The target is a GST N-terminal domain-containing protein from Pseudomonadota.

Target sequence: MKPILFILNMPFEDGPGKMWVCSHCAMIEGALQFNLHWQEHVDIRRIDFAKPREQVVELLGEDNQWLPVLILKDKRTITDPVAIINHLANEFGGAAAHP

Starting nanobody, numbered sequentially rather than by an antibody scheme: EVQLVESGGGLVQPGGSLRLSCAASGRTGSFSLSAWYRQAPGKGRELVAGITRLGRTYYADSVKGRFTISRDNAKNTLYLQMNSLRPEDTAVYYCAAVIILLSEDPDLWEELMDYWGQGTLVTVSS

Predicted complex (target, then binder):
Amino acid sequence: MKPILFILNMPFEDGPGKMWVCSHCAMIEGALQFNLHWQEHVDIRRIDFAKPREQVVELLGEDNQWLPVLILKDKRTITDPVAIINHLANEFGGAAAHP
Amino acid sequence: EVQLVESGGGLVQPGGSLRLSCAASGRTGSFSLSAWYRQAPGKGRELVAGITRLGRTYYADSVKGRFTISRDNAKNTLYLQMNSLRPEDTAVYYCAAVIILLSEDPDLWEELMDYWGQGTLVTVSS
């Protein structure tokens, strides 16, 4: 089984005429762009901003919709974007998050 | 510790009905998937029905239209209503659950289950 990475679809609207990126998700998108091989090892799912985020709720419950989240094969979760990038680099090789 | 305990099995005539229950106890969050499996004598265990956290259901073709899976979240109890029972439904029925379901492929669900009940015997015989 592959770990599952949920990240927000970006840009997204929040408020009339206001468009946003999630800074945490943007960091991970950048790392994915420079580590293309990760997509063969990670089930990457891009989720619309508006709640309920049904795919996330099905797996983690209504109270745990925060994104980004990496769900590991042993079902632990990681939400910190630097920790997510470093986990993927450690497991699958590639560029880690620079301190 | 999470425990699953089945009840409601027994002997029933063809065409009859039974309702199985599976009570979950211990530290429980909700389950991503709860399911019923069955194992007939001399056969492998097979998926009968499943229900996701949001209420999406799955049924094996052999039971569609006759069996209904449901859940009472307040009681942490999973049910299987079995109607129009046939001799080929004779089996030990198992309750199973998984905290986080990592695959949408039902063929993989059995190996992904975190918890299993002890089983309850259903015998359909005249």

Every structure and binding outcome here is a computed prediction, not a measurement.

Round 1. What is the expected affinity change from switching the binder's aspartate 114 to glycine?

Prediction: A large decrease, so the starting design remains the reference, the best design so far. Asp114, in the CDR3 loop, forms a salt bridge with the target's Lys75. Glycine has no side chain to pair with that positive charge, which may be why the variant cannot be placed reliably on the target.

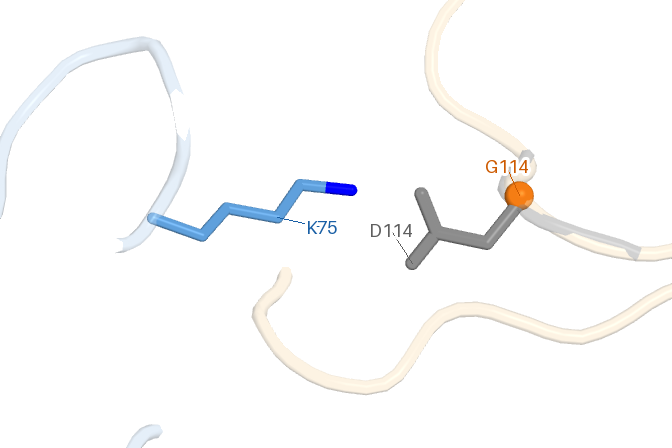
Aspartate 114 to glycine is overlaid on the reference pose near target Lys75, with old side chains gray, new ones orange and target residues blue. Here and below, any dashes link polar atoms that lie close in one sampled model; the text goes by what most predictions agree on, which may be fewer bonds.

Round 2. Does changing isoleucine 99 to leucine do anything to predicted binding?

Prediction: Not really, and the reference stays. This CDR3 position only grazes the target's Leu59 with either side chain, so exchanging two similar hydrophobic residues probably leaves the interface much as it was.

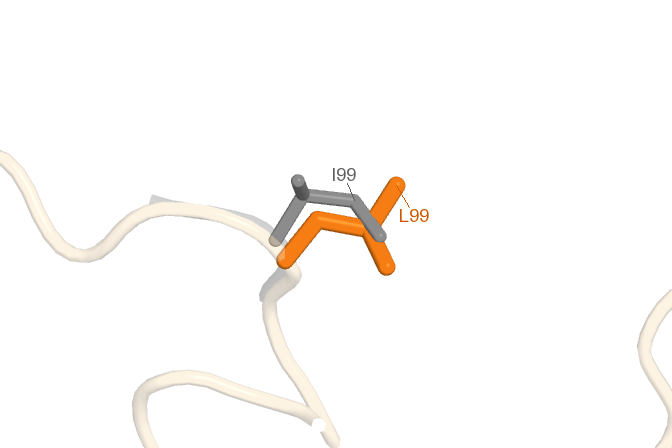
Isoleucine 99 to leucine is shown with no target residue near enough to draw.

Round 3. What is the modelled impact of serine 32 to arginine, threonine 52 to lysine, isoleucine 100 to phenylalanine and leucine 108 to tyrosine?

Prediction: Binding strength falls sharply, and the set is dropped. In the reference, Ser32 in CDR1 and Thr52 in CDR2 hydrogen bond to target Glu58. In CDR3, Ile100 nestles against target Leu59, Leu60, Ile71 and Lys75, while Leu108 meets target Met1. Every replacement is bulkier, so crowding is plausible, but the variant has no dependable pose and no single substitution can be blamed.

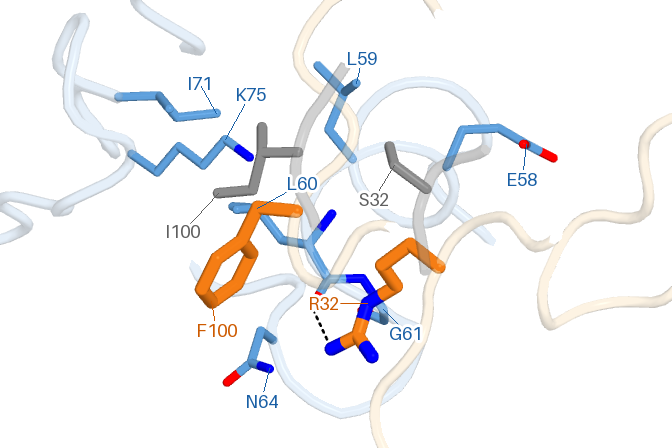
Isoleucine 100 to phenylalanine and serine 32 to arginine appear near target Glu58, Leu59, Leu60, Ile71 and Lys75.

Round 4. Can I order serine 32 to tyrosine, isoleucine 100 to aspartate, leucine 102 to serine and aspartate 114 to glutamate without expecting to lose binding?

Prediction: No, binding likely drops steeply, and the reference stands. No convincing complex emerges. Aspartate would put a charge in Ile100's largely hydrophobic surroundings, which is usually costly. But Ser32's hydrogen bond, Leu102's contact with target Lys73 and Asp114's salt bridge are also at stake.

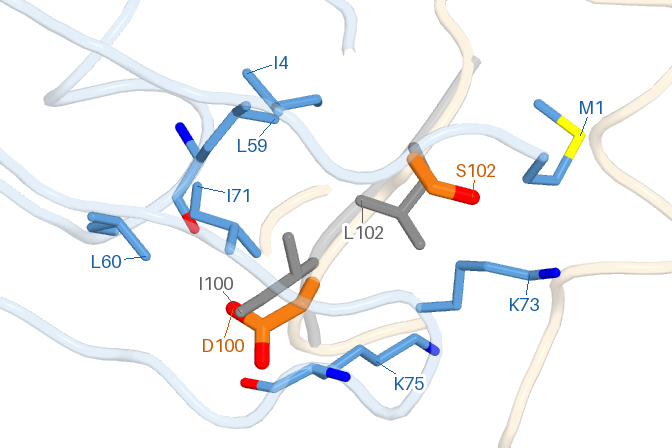
Isoleucine 100 to aspartate and leucine 102 to serine are overlaid on the reference pose near target Leu59, Leu60, Ile71 and Lys73.

Round 5. Is predicted binding enhanced by threonine 52 to lysine together with arginine 56 to serine?

Prediction: Yes, and this variant becomes the reference. Both CDR2 residues give up polar contacts with target Glu58: a hydrogen bond from Thr52 and a salt bridge from Arg56. Lys52 rests against that glutamate instead, and Ser56 makes no lasting contact. Lysine's positive charge may suit its acidic neighbor, but the contacts alone do not explain the gain or show which substitution supplies it.

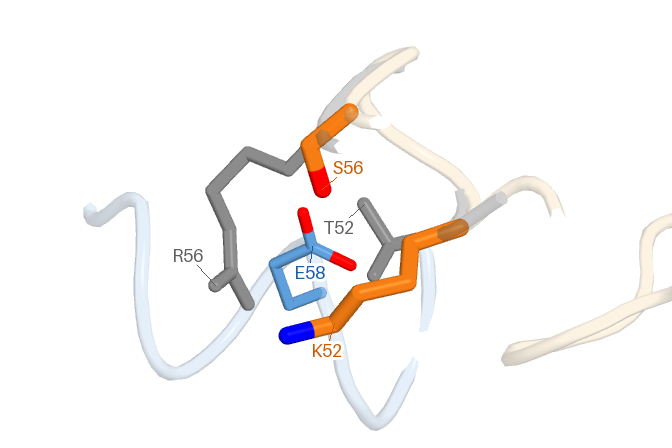
Threonine 52 to lysine and arginine 56 to serine are shown with target Glu58.

Round 6. Should a variant with threonine 28 to isoleucine, serine 34 to threonine, isoleucine 99 to lysine and glutamate 104 to aspartate bind better or worse than the reference?

Prediction: Better, and all four carry forward. Positions 28 and 34 in CDR1 and 104 in CDR3 have no persistent target contact before or after, and Lys99 only brushes target Leu59, as isoleucine does. Meanwhile, the binder's Ser32 trades its hydrogen bond to the target's Glu58 backbone for contact with Leu59. The benefit may be indirect, perhaps through loop shape.

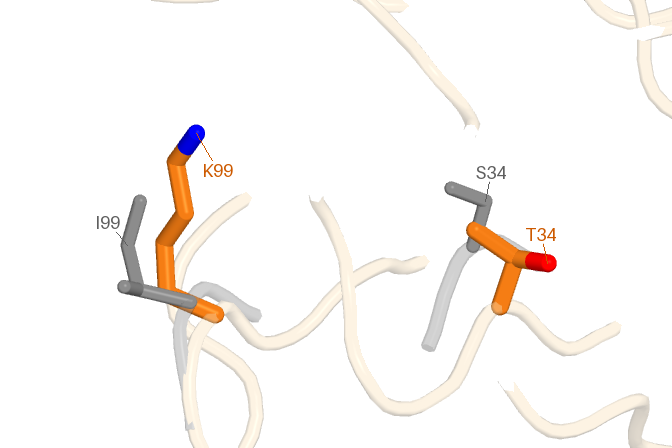
Isoleucine 99 to lysine and serine 34 to threonine appear with no target residue in drawing range.

Round 7. What is the expected affinity change for serine 30 to glycine?

Prediction: None to speak of, so the reference keeps Ser30. Neither residue holds on to the target from this CDR1 position, so removing the side chain appears to cost little.

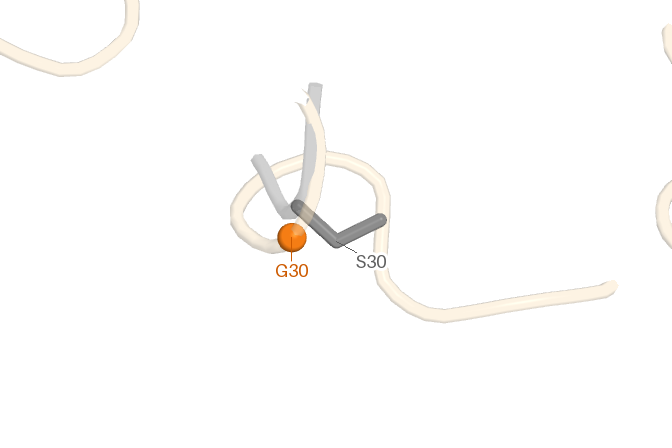
Serine 30 to glycine is shown with no target residue close enough to include.

Round 8. Do leucine 54 to proline, serine 56 to arginine, serine 103 to aspartate and aspartate 114 to glutamate do anything to modelled binding?

Prediction: Yes, they weaken it greatly, and none is kept. The reference's Leu54, in CDR2, lies against Glu54, Val57 and Glu58 on a target helix, and its backbone hydrogen bonds to Glu58. Proline lacks a backbone NH and could disrupt that arrangement. However, Ser56 skims target Glu58, Ser103 touches target Met1 and Asp114 pairs with target Lys75, so the failure to find a clear pose has several possible causes.

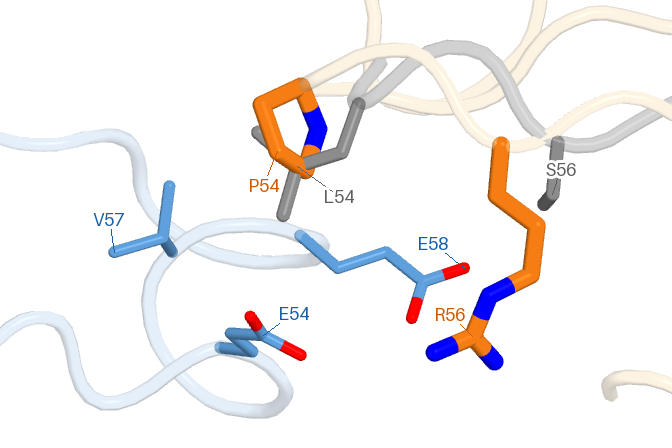
Leucine 54 to proline and serine 56 to arginine appear with target Glu54, Val57 and Glu58.

Round 9. What is the impact of arginine 53 to phenylalanine on computed binding strength?

Prediction: It decreases dramatically, and Arg53 stays. This CDR2 arginine hydrogen bonds to the backbone of target Val57, Glu58 and Leu59, and also presses against target Gly61. A phenylalanine ring cannot donate those bonds. With this lone substitution, the binder's placement becomes uncertain, suggesting that Arg53 is an anchor.

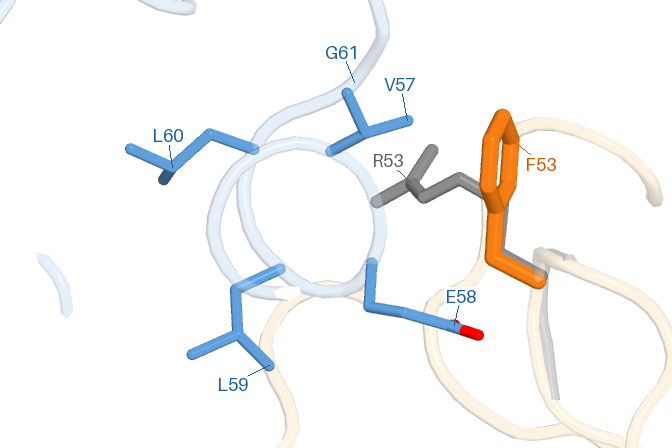
Arginine 53 to phenylalanine is overlaid on the reference pose beside target Val57 through Gly61.

Round 10. Can I order leucine 54 to asparagine and expect binding to hold?

Prediction: No, it likely falls a long way, so Leu54 remains. Asparagine is close to leucine in size and could in principle keep the backbone hydrogen bond, yet no reliable complex forms. The likely loss is leucine's nonpolar surface, which covers target Val57 and parts of the two nearby glutamates.

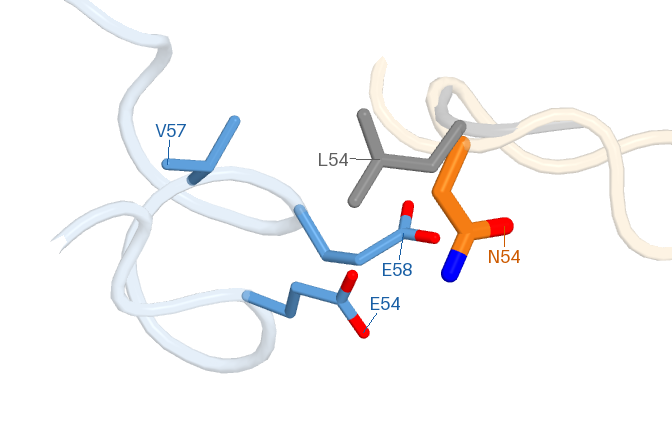
Leucine 54 to asparagine is overlaid on the reference pose beside target Glu54, Val57 and Glu58.

Round 11. Is modelled binding enhanced by serine 32 to asparagine with leucine 54 to aspartate?

Prediction: No, it is greatly diminished, and the pair is discarded. The variant has no settled pose. Asp54 would replace a hydrophobic contact with a negative charge beside target Glu54 and Glu58, inviting repulsion. Disturbing Ser32's contact with target Leu59 may contribute too.

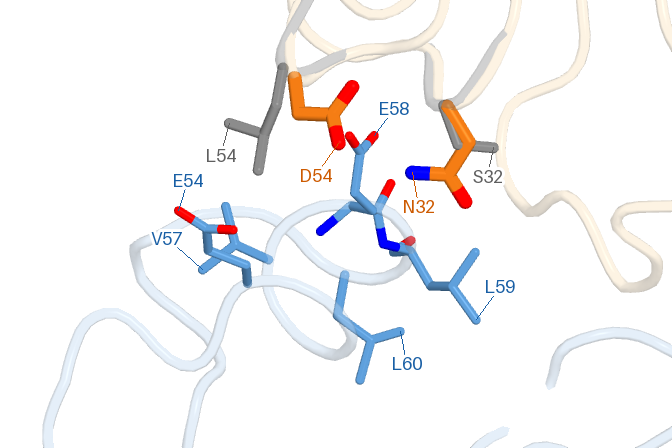
Leucine 54 to aspartate and serine 32 to asparagine are overlaid on the reference pose near target Glu54, Val57, Glu58 and Leu59.

Round 12. Should a variant with isoleucine 28 to threonine and serine 56 to arginine bind better or worse than the reference?

Prediction: Worse, so the reference holds. Both substitutions restore starting residues, but Arg56 does not recover its salt bridge to target Glu58, and position 28 still has no stable contact. The binder's Ser32 switches from resting against target Leu59 to hydrogen bonding with the backbone of target Glu58 and Leu59. These contacts do not explain the decline: extra hydrogen bonds need not mean a better design.

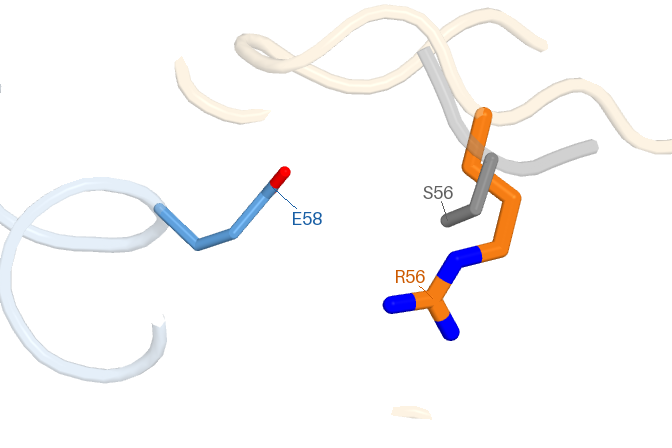
Serine 56 to arginine is shown with target Glu58.

Round 13. What is the expected affinity change for valine 98 to alanine?

Prediction: An increase, making this the new reference. Either residue at this CDR3 position has only a glancing contact with target Lys75, but other binder residues gain. Glu111 now meets target Met1, the Leu112 backbone hydrogen bonds to target Lys75, and Asp114 adds close contact with that lysine to its salt bridge. The smaller side chain may let the loop settle closer.

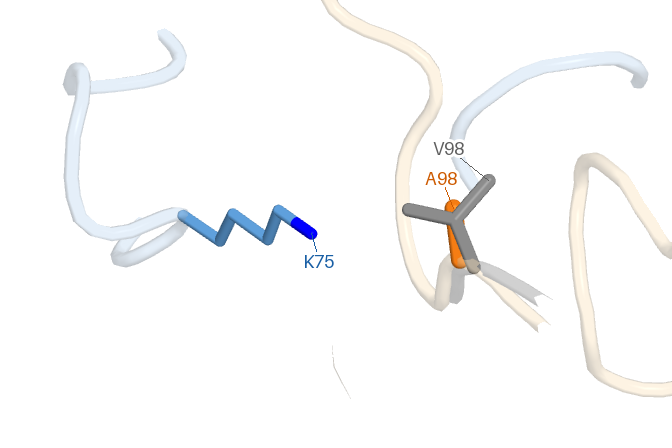
Valine 98 to alanine is shown with target Lys75.

Round 14. Do serine 32 to lysine, arginine 53 to valine, leucine 102 to glutamate and aspartate 114 to tryptophan change predicted binding at all?

Prediction: Yes, they weaken it severely, and the reference stays. The set removes the side chains behind Arg53's hydrogen bonds and Asp114's salt bridge, alters Ser32 beside target Leu59, and puts a charge where Leu102 meets target Ile4, Ile71, Lys73 and Lys75. Any of these could help explain why no trustworthy pose results.

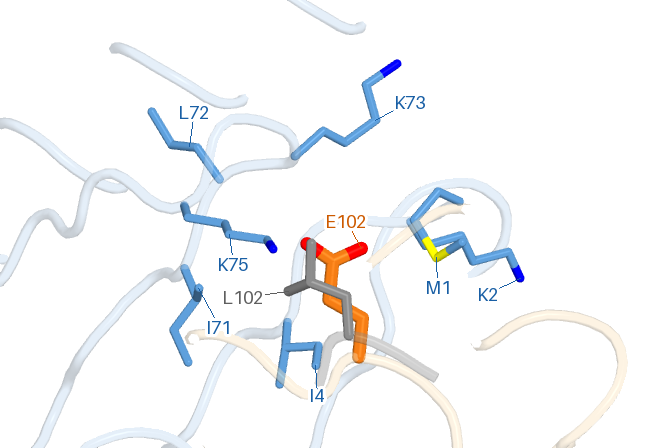
Leucine 102 to glutamate is overlaid on the reference pose near target Ile4, Ile71, Lys73 and Lys75.

Round 15. What is the computed impact of isoleucine 100 to glutamine, leucine 101 to valine, leucine 102 to arginine and aspartate 114 to tryptophan?

Prediction: Binding strength drops heavily, and nothing carries forward. The binder no longer finds a definite position. Leu101 only skims target Leu59 in the reference, so likelier causes are the loss of Asp114's charge and the polar replacements for Ile100 and Leu102, which both lean on target Ile71. This round cannot separate them.

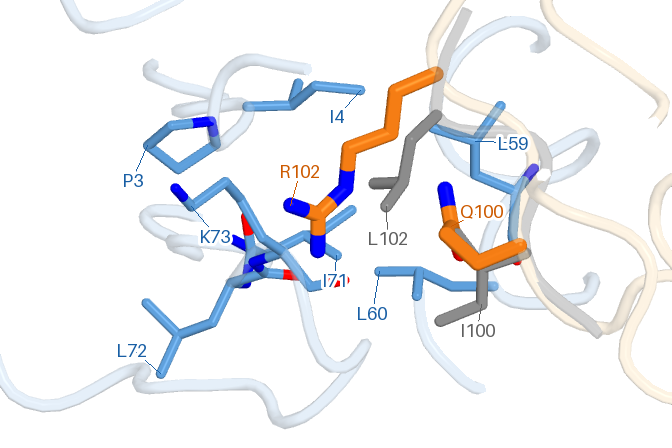
Leucine 102 to arginine and isoleucine 100 to glutamine are overlaid on the reference pose near target Ile4, Leu59, Leu60, Ile71 and Lys73.

Round 16. Can I order leucine 102 to glutamate alone without expecting to lose binding?

Prediction: No, binding likely plunges, so Leu102 is retained. Glutamate might seem a good partner for target Lys73 and Lys75, but the variant yields no credible complex. Leucine also covers target Ile4 and Ile71, and lysines have long nonpolar stems, so this spot probably favors hydrophobic contact over charge pairing.

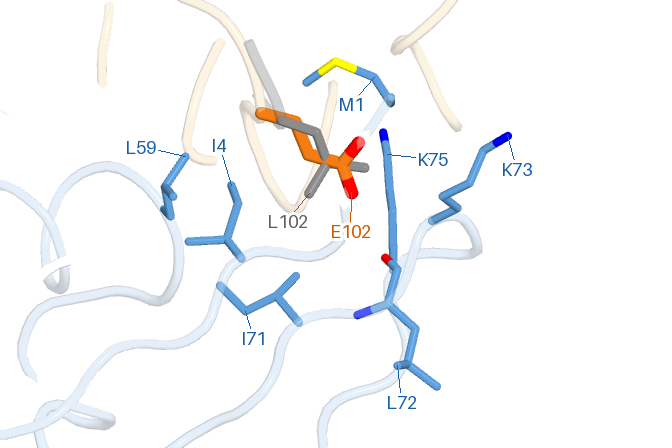
Leucine 102 to glutamate is overlaid on the reference pose among target Met1, Ile4, Ile71, Lys73 and Lys75.

Round 17. Is predicted binding enhanced by serine 30 to glycine, lysine 52 to arginine, leucine 108 to aspartate and leucine 112 to aspartate?

Prediction: No, it is diminished, and the reference stands. Gly30 stays out of contact, and Arg52 rests on target Glu58 as lysine does. Asp112 keeps leucine's contacts and adds a salt bridge to target Lys75. However, binder positions 108 and 111 both lose hold of target Met1, which may outweigh the new charge pair.

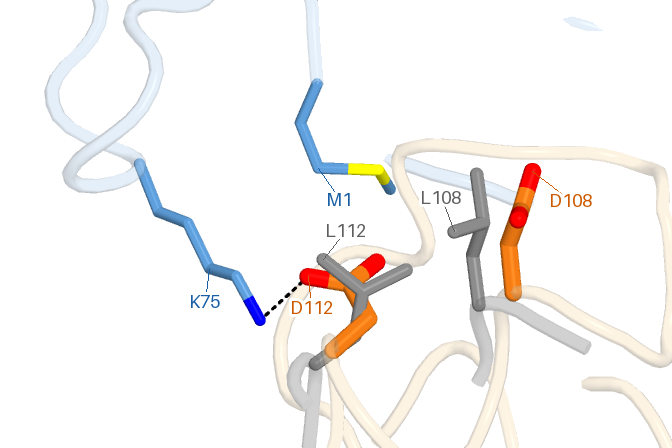
Leucine 112 to aspartate and leucine 108 to aspartate appear with target Met1 and Lys75.

The best design overall is the reference from round 13, carrying Ile28, Thr34, Lys52, Ser56, Ala98, Lys99 and Asp104. It is predicted to bind far better than the start, with moderate confidence in the modelled interface.

Final sequence: EVQLVESGGGLVQPGGSLRLSCAASGRIGSFSLTAWYRQAPGKGRELVAGIKRLGSTYYADSVKGRFTISRDNAKNTLYLQMNSLRPEDTAVYYCAAAKILLSDDPDLWEELMDYWGQGTLVTVSS

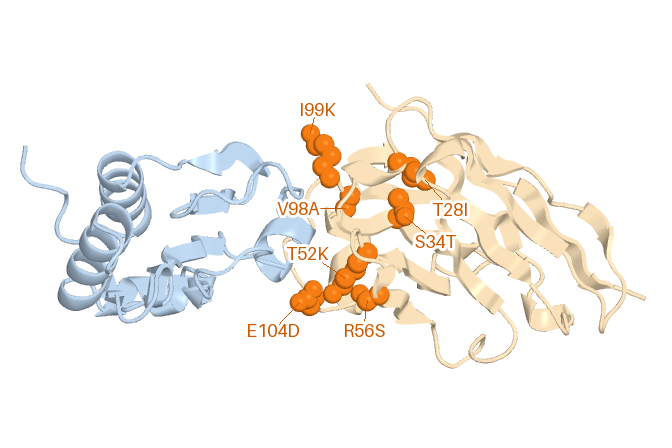
The final complex shows the target in pale blue and the binder in pale orange, with side chains that differ from the start as orange spheres.

So what does this target want from a binder? Around the target's Val57 and Glu58, the predictions favor an arginine at binder position 53 to hydrogen bond with the backbone, and a hydrophobic leucine at 54 to lie against the helix. Beside them, Lys52 and Ser56 are favored as a pair.

In CDR3, they favor aliphatic side chains at 100 and 102 over the target patch formed by Ile4, Leu59, Leu60 and Ile71, though only Leu102 is tested alone. They also favor aspartate at 114 opposite target Lys75, a small alanine at 98 and, more tentatively, leucine at 108 against target Met1.

The predictions argue against replacing Arg53 with a nonpolar residue, making position 54 polar, charging position 102 or stripping the side chain from Asp114. They favor keeping those anchors and adjusting the residues around them.